Designing an antibody Fv against a DUF167 domain-containing protein

The target is a DUF167 domain-containing protein from the Patescibacteria group.

Target sequence: MEQTTYIHVRVSTKGRSESIEKKKDTYYITVKEKPERGAANKRVREILAQTLHGNPKEFRLVKGGTSPSKTYLFTNHSHHEN

Starting Fv, numbered sequentially along each chain: VH: DVQLQESGPSLVKPSQTLSLTCSVTGDSISTGQWSWIRKFPGNRLEYMGYVFSRGAKGYNPSLKSRISITRDTSKNQYYLDLNSVTTEDTATYYCANLNKDYWGQGTLVTVSA VL: DIVLTQSPATLSVTPGNSVSLSCRASQSVFSRLHWYQQKSHESPRLLIKAASQLVSGIPSRFSGSGSGTDFTLSINSVETEDFGMYFCQQVQLFPVTFGGGTKLEIK

Folding the sequences together gives this model.
């Protein structure tokens, strides 16, 4: 039912455009937000959710709060996705 | 009633840029994920990439150096540009919103000298 | 990239009989696997989402099962309208990938 995976992310902030690129086991995400913890993290979760066809709340930051290298826990609610 | 329709050339020469338009009616492209997917001869499907709110984009790494997906929300259209094409880019190209199971009818693009 | 391997490549069946189509993933996709049908000259149509959830409007003769790496699409009592291509799709890891397809044809 509920299953989890770790998602490794490298974040670039204050970008002119937004993007996501996967290299090996890491997602490289550029956002427009400043490096303030809440704003950039919220947008990163939105982009991950779109890319992995989930909801933002299924991605919980577990490592790297203010660091550009972050780890999210993705909770796979595949039977409850809508 | 939501409709997606691909438009653009059916024949492109090698080394040129393949450019397609997806026109969307019945829903707004300002939100949601809007994708390009292609089907090669022999029925192999390849996800090419997407554009998302505020113009955020994600591309299949196999195409990253050649692909651009952009949008114009005032026209409710989004676009595919694929640079430096070869005959291996011959395929039927679909625009799609996979989360809502919206698909265009597909347009065959042949890359030939 | 997650590779999805579908078998058989072609499946010939007499209408009224039942069939099962296989999709195997190169690594676990949990239950984040979808099934599509594509008939000649049509766009793909979603049949089953999340391995086993029948999409509204799809006939109940279609069903899906499996998790992890081994998935099955079953069609009970195949009808003539069911002939065409069937693809599995994983959405666990980017990029989204598709299986090579199974062609269901009349025997």
């Amino acid at each position: 039912m509920e299953q989890t995976t770790y998602i490794h992310v490298r974040v670039s902030t204050k970008g002119r455009s937004e993007s996501i690129e996967k290299k090996k086991d890491t997602y490289y995400i550029t956002v427009k937000e400043k490096p303030e913890r809440g704003a950039a993290n919220k947008r990163v979760r939105e982009i991950l959710a779109q890319t992995l066809h989930g909801n933002p709340k299924e991605f919980r930051l577990v490592k790297g709060g203010t660091s550009p290298s972050k780890t999210y826990l993705f909770t796979n609610h595949s039977h409850h996705e809508n | 009633d939501v409709q997606l329709q691909e438009s653009g050339p059916s024949l492109v020469k090698p080394s040129q840029t393949l450019s397609l338009t997806c026109s969307v009616t019945g829903d707004s492209i300002s939100t949601g994920q809007w994708s390009w997917i292609r089907k090669f001869p022999g029925n192999r499907l390849e996800y090419m990439g997407y554009v998302f709110s505020r113009g955020a984009k994600g591309y299949n790494p196999s195409l990253k150096s050649r692909i651009s997906i952009t949008r114009d929300t005032s026209k409710n259209q989004y676009y595919l540009d694929l640079n430096s094409v070869t005959t291996e880019d011959t395929a039927t190209y679909y625009c799609a919103n996979l989360n809502k199971d919206y698909w265009g009818q597909g347009t065959l693009v042949t890359v030939s000298a | 990239d997650i590779v999805l391997t579908q078998s058989p490549a072609t499946l010939s069946v007499t209408p009224g009989n039942s069939v099962s189509l296989s999709c195997r993933a190169s690594q676990s996709v949990f239950s984040r696997l979808h099934w599509y049908q594509q008939k000649s000259h049509e766009s793909p149509r979603l049949l089953i989402k999340a391995a086993s959830q029948l999409v509204s409007g799809i006939p109940s003769r279609f069903s899906g099962s499996g998790s992890g790496t081994d998935f099955t699409l079953s069609i009970n009592s195949v009808e003539t309208e069911d002939f065409g291509m069937y693809f599995c799709q994983q959405v666990q890891l980017f990029p989204v990938t598709f299986g090579g397809g199974t062609k269901l044809e009349i025997k």

All structures and binding changes described here come from computation, and none has been observed experimentally.

Design 1. What happens when the light-chain mutation L93D puts an acid in CDR-L3? Result: The mutation is predicted to be advantageous. Leu93 only grazes the target's Lys22, Tyr27 and Leu52, whereas Asp93 forms a salt bridge with Lys22 and a hydrogen bond to Tyr27. A carboxylate probably suits this spot because it can pair with an amine and a hydroxyl that leucine cannot satisfy. This design becomes the template.

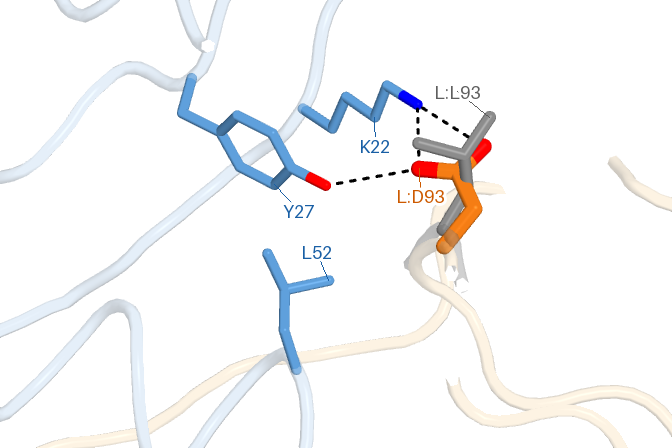
Light-chain L93D beside the target's Lys22, Tyr27 and Leu52, with the old side chain in gray, the new one in orange and target residues in blue. The close-ups each come from a single predicted structure, whose polar contacts are dashed; the discussion ignores those that don't recur across predictions.

Design 2. How does the light-chain mutation Q53T, in CDR-L2, compare with the template? Result: It is predicted to be tolerated, with no real change. Neither Gln53 nor Thr53 holds a lasting contact with the target, so shortening this polar side chain seems to cost little. Elsewhere, the backbone of light-chain Phe94 gains a hydrogen bond to the target's Tyr27, without evident benefit. The template keeps Gln53.

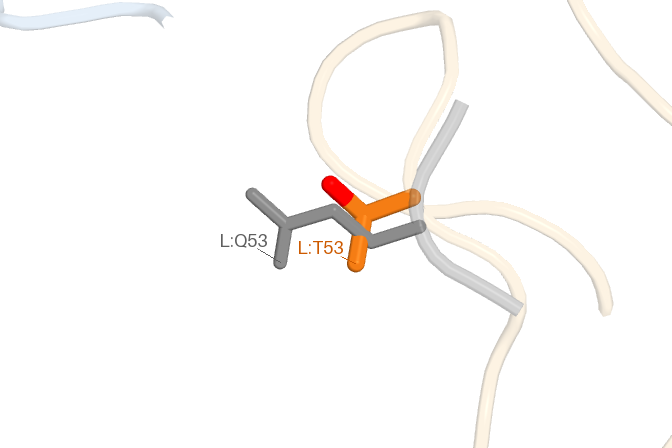
Light-chain Q53T, with no target residue near enough to be drawn.

Design 3. What follows from exchanging a ring for a branched chain in CDR-H2, with heavy-chain F52I? Result: The prediction is that this mutation is damaging. Phe52 lies against the target's helical residues Arg43 and Gln50. Ile52 keeps Gln50 but trades Arg43 for Ile47. Heavy-chain Asn99 gains packing on the target's His53, and the hydrogen bond from light-chain Phe94 to Tyr27 reappears, yet these do not compensate. A broad, flat ring may cover this helix better than isoleucine can. Phe52 stays.

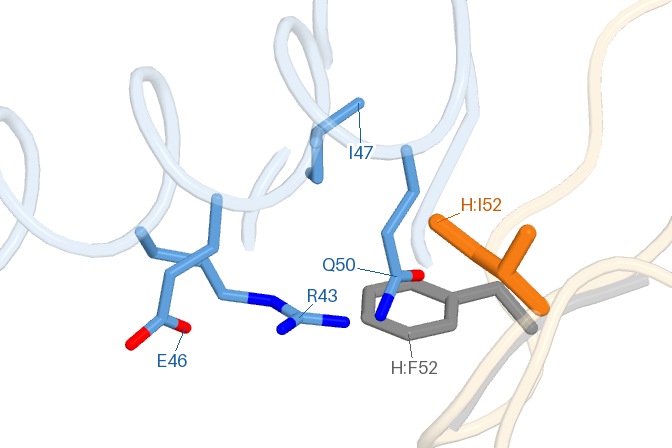
Heavy-chain F52I with the target's Arg43, Glu46, Ile47 and Gln50.

Design 4. What is the effect of giving a CDR-H2 glycine a side chain, through heavy-chain G55N? Result: Predicted binding is about the same, so the mutation is tolerated. Gly55 and Asn55 both merely brush the target's Glu18. The loop appears to accommodate asparagine, but the amide finds no partner to bond with. The template is unchanged.

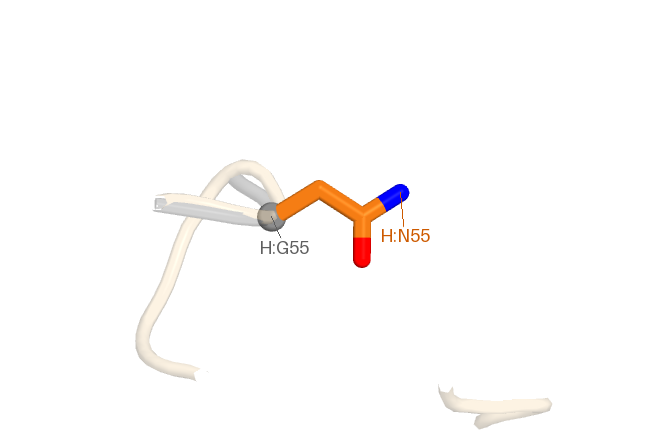
Heavy-chain G55N, shown without target residues because none lies close enough.

Design 5. How does CDR-L2 respond to the light-chain mutation A50P? Result: Proline is predicted to be tolerated, leaving the design level with the template. Neither Ala50 nor Pro50 engages the target consistently, and the backbone hydrogen bond from light-chain Phe94 to the target's Tyr27 again appears without an advantage. Proline restricts the backbone, but that seems to matter little here. Ala50 is retained.

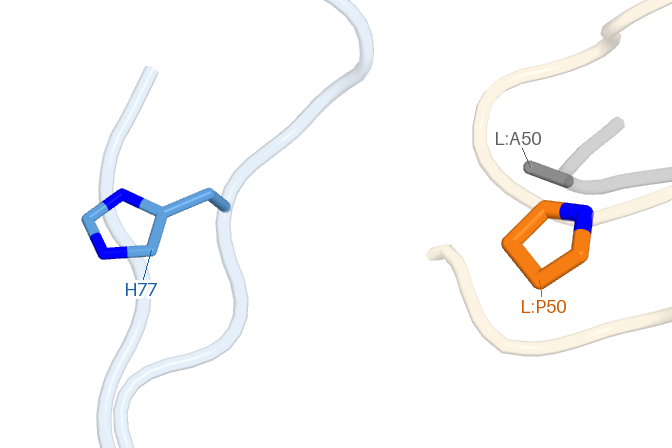
Light-chain A50P near the target's His77.

Design 6. What does one extra carbon do in CDR-L3, with light-chain V91I? Result: This mutation is predicted to be advantageous. Val91 and Ile91 both rest against the target's His53, in the loop just past the helix. Isoleucine may fit a little differently, but the partner is the same and the contacts do not explain the gain. The design becomes the template, now carrying Asp93 and Ile91 in the light chain.

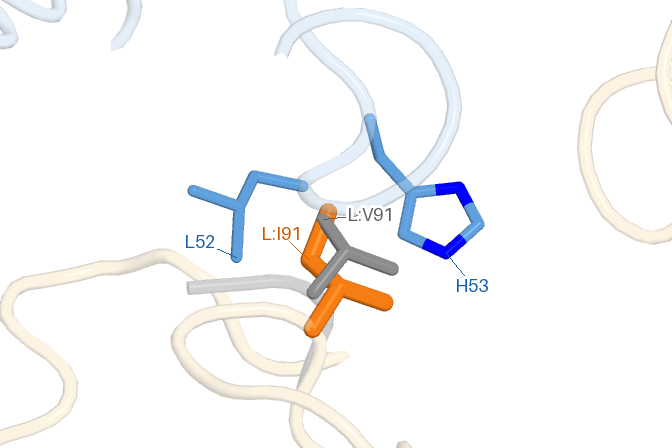
Light-chain V91I with the target's Leu52 and His53.

Design 7. What comes of combining heavy-chain Y50D + light-chain R32H, in CDR-H2 and CDR-L1? Result: Together they are predicted to be severely damaging. In the template, heavy-chain Tyr50 packs against the target's Ile20 and Thr51 and hydrogen-bonds to Thr51. Light-chain Arg32 bonds to the backbone of the target's Leu52 and lies along Phe74 and Asn76. The variant has no reliably modelled binding position, so its new contacts cannot be described. Aspartate might be unwelcome beside Ile20, and histidine might lack arginine's reach, but the pair does not separate these possibilities. Both mutations are dropped.

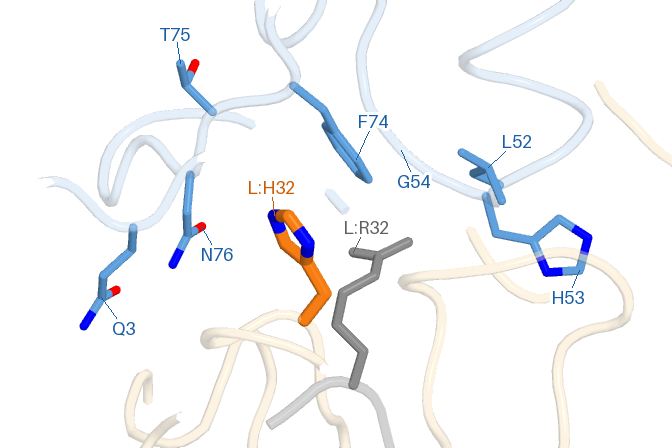
Light-chain R32H with the target's Gln3, Leu52, His53, Gly54, Phe74, Thr75 and Asn76.

Design 8. And what of heavy-chain S53L + light-chain R32P, in the same two loops? Result: The predicted effect is again very damaging, and the placement of the Fv on the target is uncertain. In the template, heavy-chain Ser53 hydrogen-bonds to the target's Arg43 through both backbone and side chain. Leucine has no hydroxyl for that role, while proline cannot reproduce the reach of light-chain Arg32 to the target's Leu52, Phe74 and Asn76. Designs 7 and 8 both remove Arg32, which suggests that it matters, although neither changes it alone. The template stands.

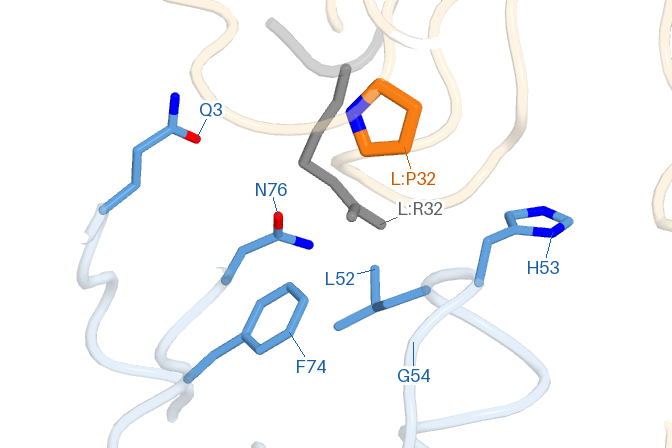
Light-chain R32P, laid onto the template's pose, with the target's Gln3, Leu52, His53, Gly54, Phe74 and Asn76.

Design 9. How does the light-chain mutation F94I, in CDR-L3, fare? Result: It is predicted to be strongly damaging. Phe94 packs against the target's Tyr27 and Thr51. Ile94 keeps both and adds Lys22, which light-chain Asp93 now also leans on. However, heavy-chain Tyr50 loses the target's Ile20, light-chain Val96 loses His53, and heavy-chain Lys64 comes near the like charge of the target's Lys23. The ring may therefore help to seat both chains, and touching more residues locally is no substitute. Phe94 is kept.

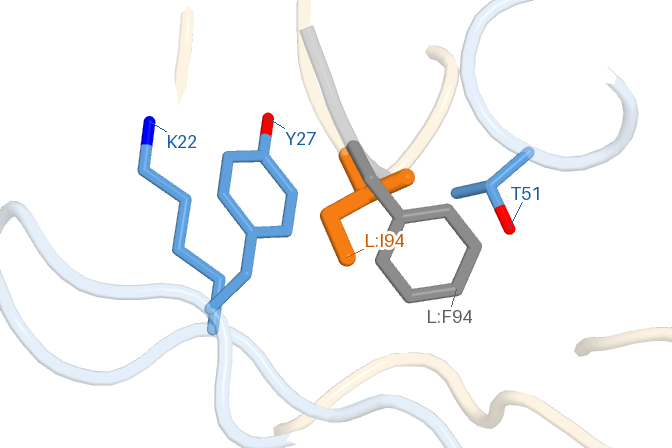
Light-chain F94I with the target's Lys22, Tyr27 and Thr51.

Design 10. What if position 91 becomes polar, with light-chain I91T? Result: The mutation is predicted to be tolerated, with little difference either way. Thr91 packs on the target's His53 just as Ile91 does. Nearby in the light chain, Phe30 gains packing on the target's Asn76, Gln92 gains packing on Phe74, and Arg32 forms a salt bridge with Glu58, while Val96 loses His53. These shifts may offset one another. Since threonine is about the size of valine yet matches isoleucine, neither bulk nor hydrophobicity alone accounts for this position. The template keeps Ile91.

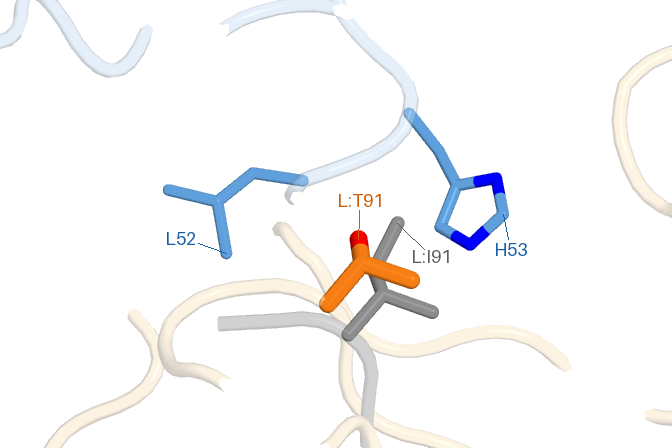
Light-chain I91T with the target's Leu52 and His53.

Design 11. What do leucines in CDR-H1 and CDR-H2 bring, with heavy-chain Q33L + F52L? Result: The pair is predicted to be damaging. Gln33 hydrogen-bonds to the backbone of the target's Gln50, whereas Leu33 can only pack on that residue. Phe52, which in this template covers the target's Glu46 and Gln50, gives way to a leucine that reaches only Gln50. Heavy-chain Ser53 also loses its bonds to the target's Arg43, and heavy-chain Lys57 loses its backbone pairing with Glu18. CDR-H2 seems to loosen. That agrees with design 3 in favoring a ring at position 52, though the loss cannot be assigned to either mutation. Neither is carried forward.

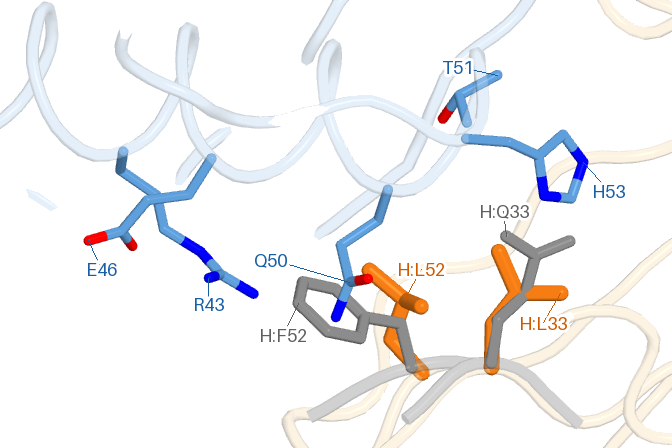
Heavy-chain Q33L + F52L with the target's Arg43, Glu46, Gln50, Thr51 and His53.

Design 12. What happens when heavy-chain G55H places a ring in CDR-H2? Result: Histidine is predicted to be damaging here. Like Gly55, it makes only glancing contact with the target's Glu18, and heavy-chain Ala56 even gains packing on Ile47, so the contacts offer no clear cause. Glycine and asparagine both adopt turn conformations that other residues find less comfortable, which could explain why design 4 differs. Gly55 remains.

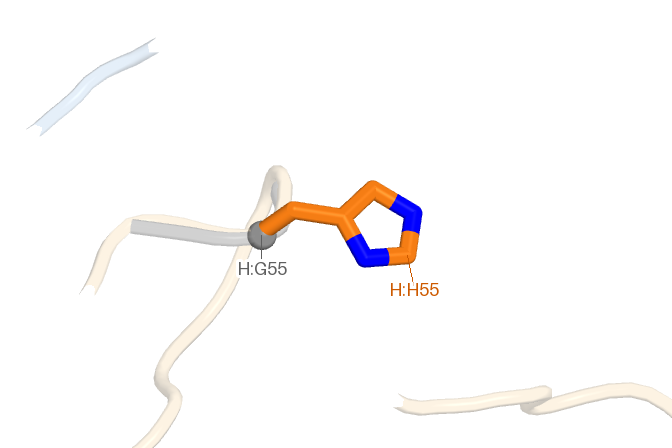
Heavy-chain G55H, with no target residue within drawing distance.

Design 13. What does reversing a charge in CDR-L3 do, through light-chain D93K? Result: A large loss is predicted, making this mutation highly damaging. Asp93's salt bridge with the target's Lys22 and its hydrogen bond to Tyr27 both disappear. Lys93 finds a salt bridge with the target's Asp25 instead, but it also brings positive charge toward Lys22. Taken with design 1, this suggests that the site prefers an acid, and that one salt bridge is not interchangeable with another. The template keeps Asp93.

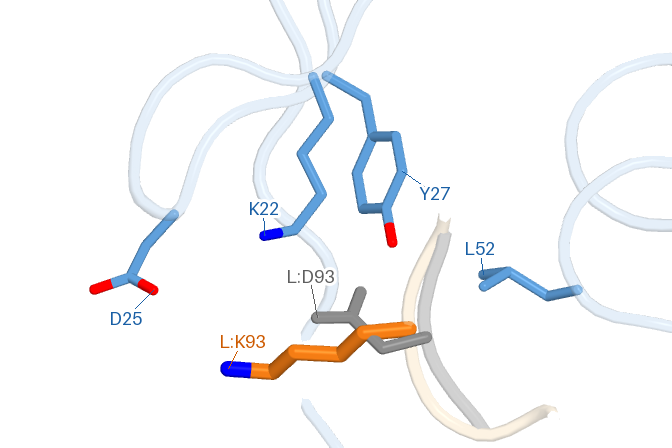
Light-chain D93K with the target's Lys22, Asp25, Tyr27 and Leu52.

Design 14. How does the heavy-chain mutation Y50S, in CDR-H2, perform on its own? Result: It is predicted to be tolerated, about equal to the template. Ser50 gives up tyrosine's packing on the target's Ile20 and Thr51, along with the hydrogen bond to Thr51, and makes no stable contact itself. Its neighbors appear to compensate: heavy-chain Phe52 now packs on Thr51, and heavy-chain Ser53 bonds to the target's Gln50 through backbone and side chain. Losing the tyrosine ring is thus unlikely to explain design 7 by itself, although aspartate could still be harmful. Tyr50 stays in the template.

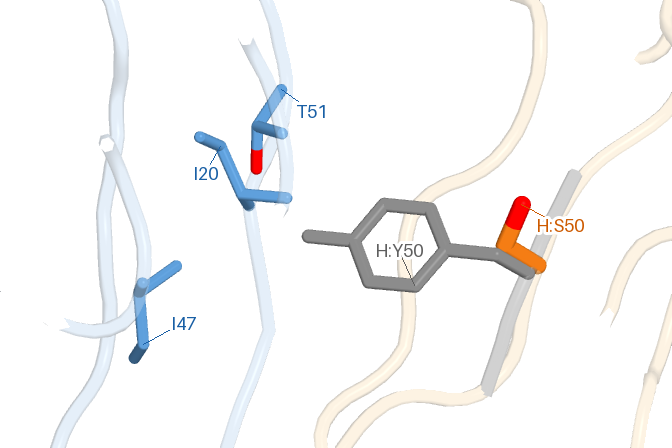
Heavy-chain Y50S with the target's Ile20, Ile47 and Thr51.

Design 15. What is the outcome of heavy-chain N99R + light-chain S31T, in CDR-H3 and CDR-L1? Result: The combination is predicted to be advantageous. Heavy-chain Asn99 hydrogen-bonds only to the target's His53. Arg99 packs along His53, bonds to the backbone of Ala49 and Gly54, forms a salt bridge with Glu81, and uses its own backbone to bond to Asn82. A long, positive hydrogen-bond donor plausibly suits the exposed carbonyls at a helix end. Light-chain Ser31 hardly reaches the target's Gln3, whereas Thr31 bonds to it through backbone and side chain.

Heavy-chain Gln33 also gains a hydrogen bond to the target's Gln50. In the light chain, His34 packs on the target's Asn82 and Gln53 bonds to His79, while Val96 loses His53. Either mutation could contribute to the gain, and both are carried forward.

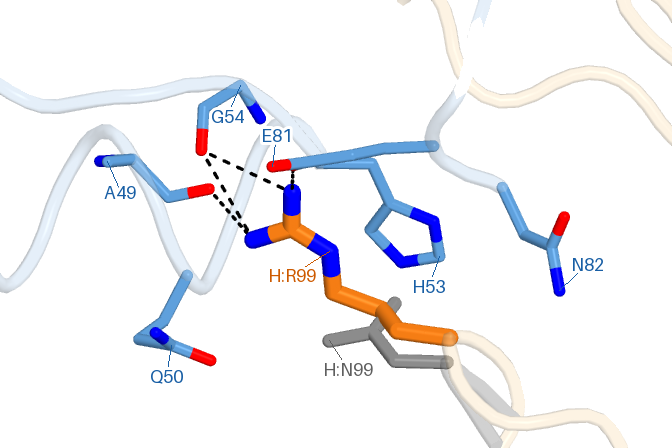
Heavy-chain N99R with the target's Ala49, Gln50, His53, Gly54, Glu81 and Asn82.

Design 15 is the best overall, combining light-chain S31T + V91I + L93D with heavy-chain N99R. It is predicted to bind far better than the starting Fv, and its interface is modelled with confidence.

Final sequence: VH: DVQLQESGPSLVKPSQTLSLTCSVTGDSISTGQWSWIRKFPGNRLEYMGYVFSRGAKGYNPSLKSRISITRDTSKNQYYLDLNSVTTEDTATYYCANLRKDYWGQGTLVTVSA VL: DIVLTQSPATLSVTPGNSVSLSCRASQSVFTRLHWYQQKSHESPRLLIKAASQLVSGIPSRFSGSGSGTDFTLSINSVETEDFGMYFCQQIQDFPVTFGGGTKLEIK

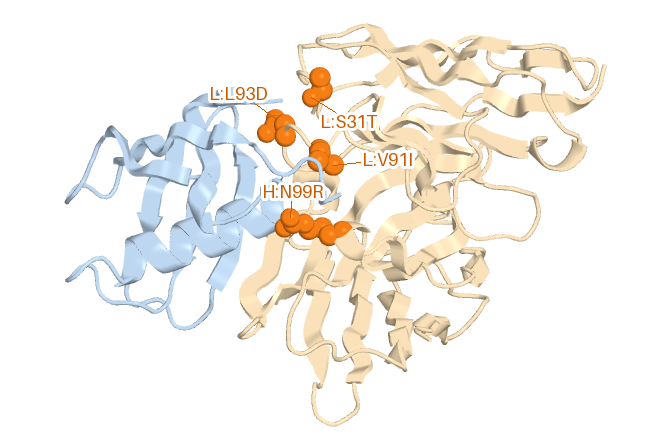
The whole final complex, with the target in pale blue, the binder in pale orange and the side chains that differ from the start as orange spheres.

What does this target want from a binder? Beside its Lys22 and Tyr27, the predictions favor an acid at light-chain 93 and an aromatic ring at light-chain 94. Against its His53, isoleucine or threonine serves at light-chain 91. They also favor heavy-chain Arg99 at the helix end together with light-chain Thr31 at the target's Gln3, a benefit shown only for the pair.

Along the target's helix, the predictions favor keeping heavy-chain Phe52 and, less certainly, the hydrogen-bonding side chains of heavy-chain Gln33 and Ser53 and light-chain Arg32. Heavy-chain Arg54 forms salt bridges with the target's Glu18 and Glu33, and heavy-chain Lys57 pairs its backbone with Glu18 and Ile20, though neither position is tested. There is room for serine at heavy-chain 50 and asparagine at heavy-chain 55.

The changes to avoid, by these predictions, are lysine at light-chain 93, aliphatic replacements for heavy-chain Phe52 or light-chain Phe94, histidine at heavy-chain 55, and the paired mutations that remove light-chain Arg32.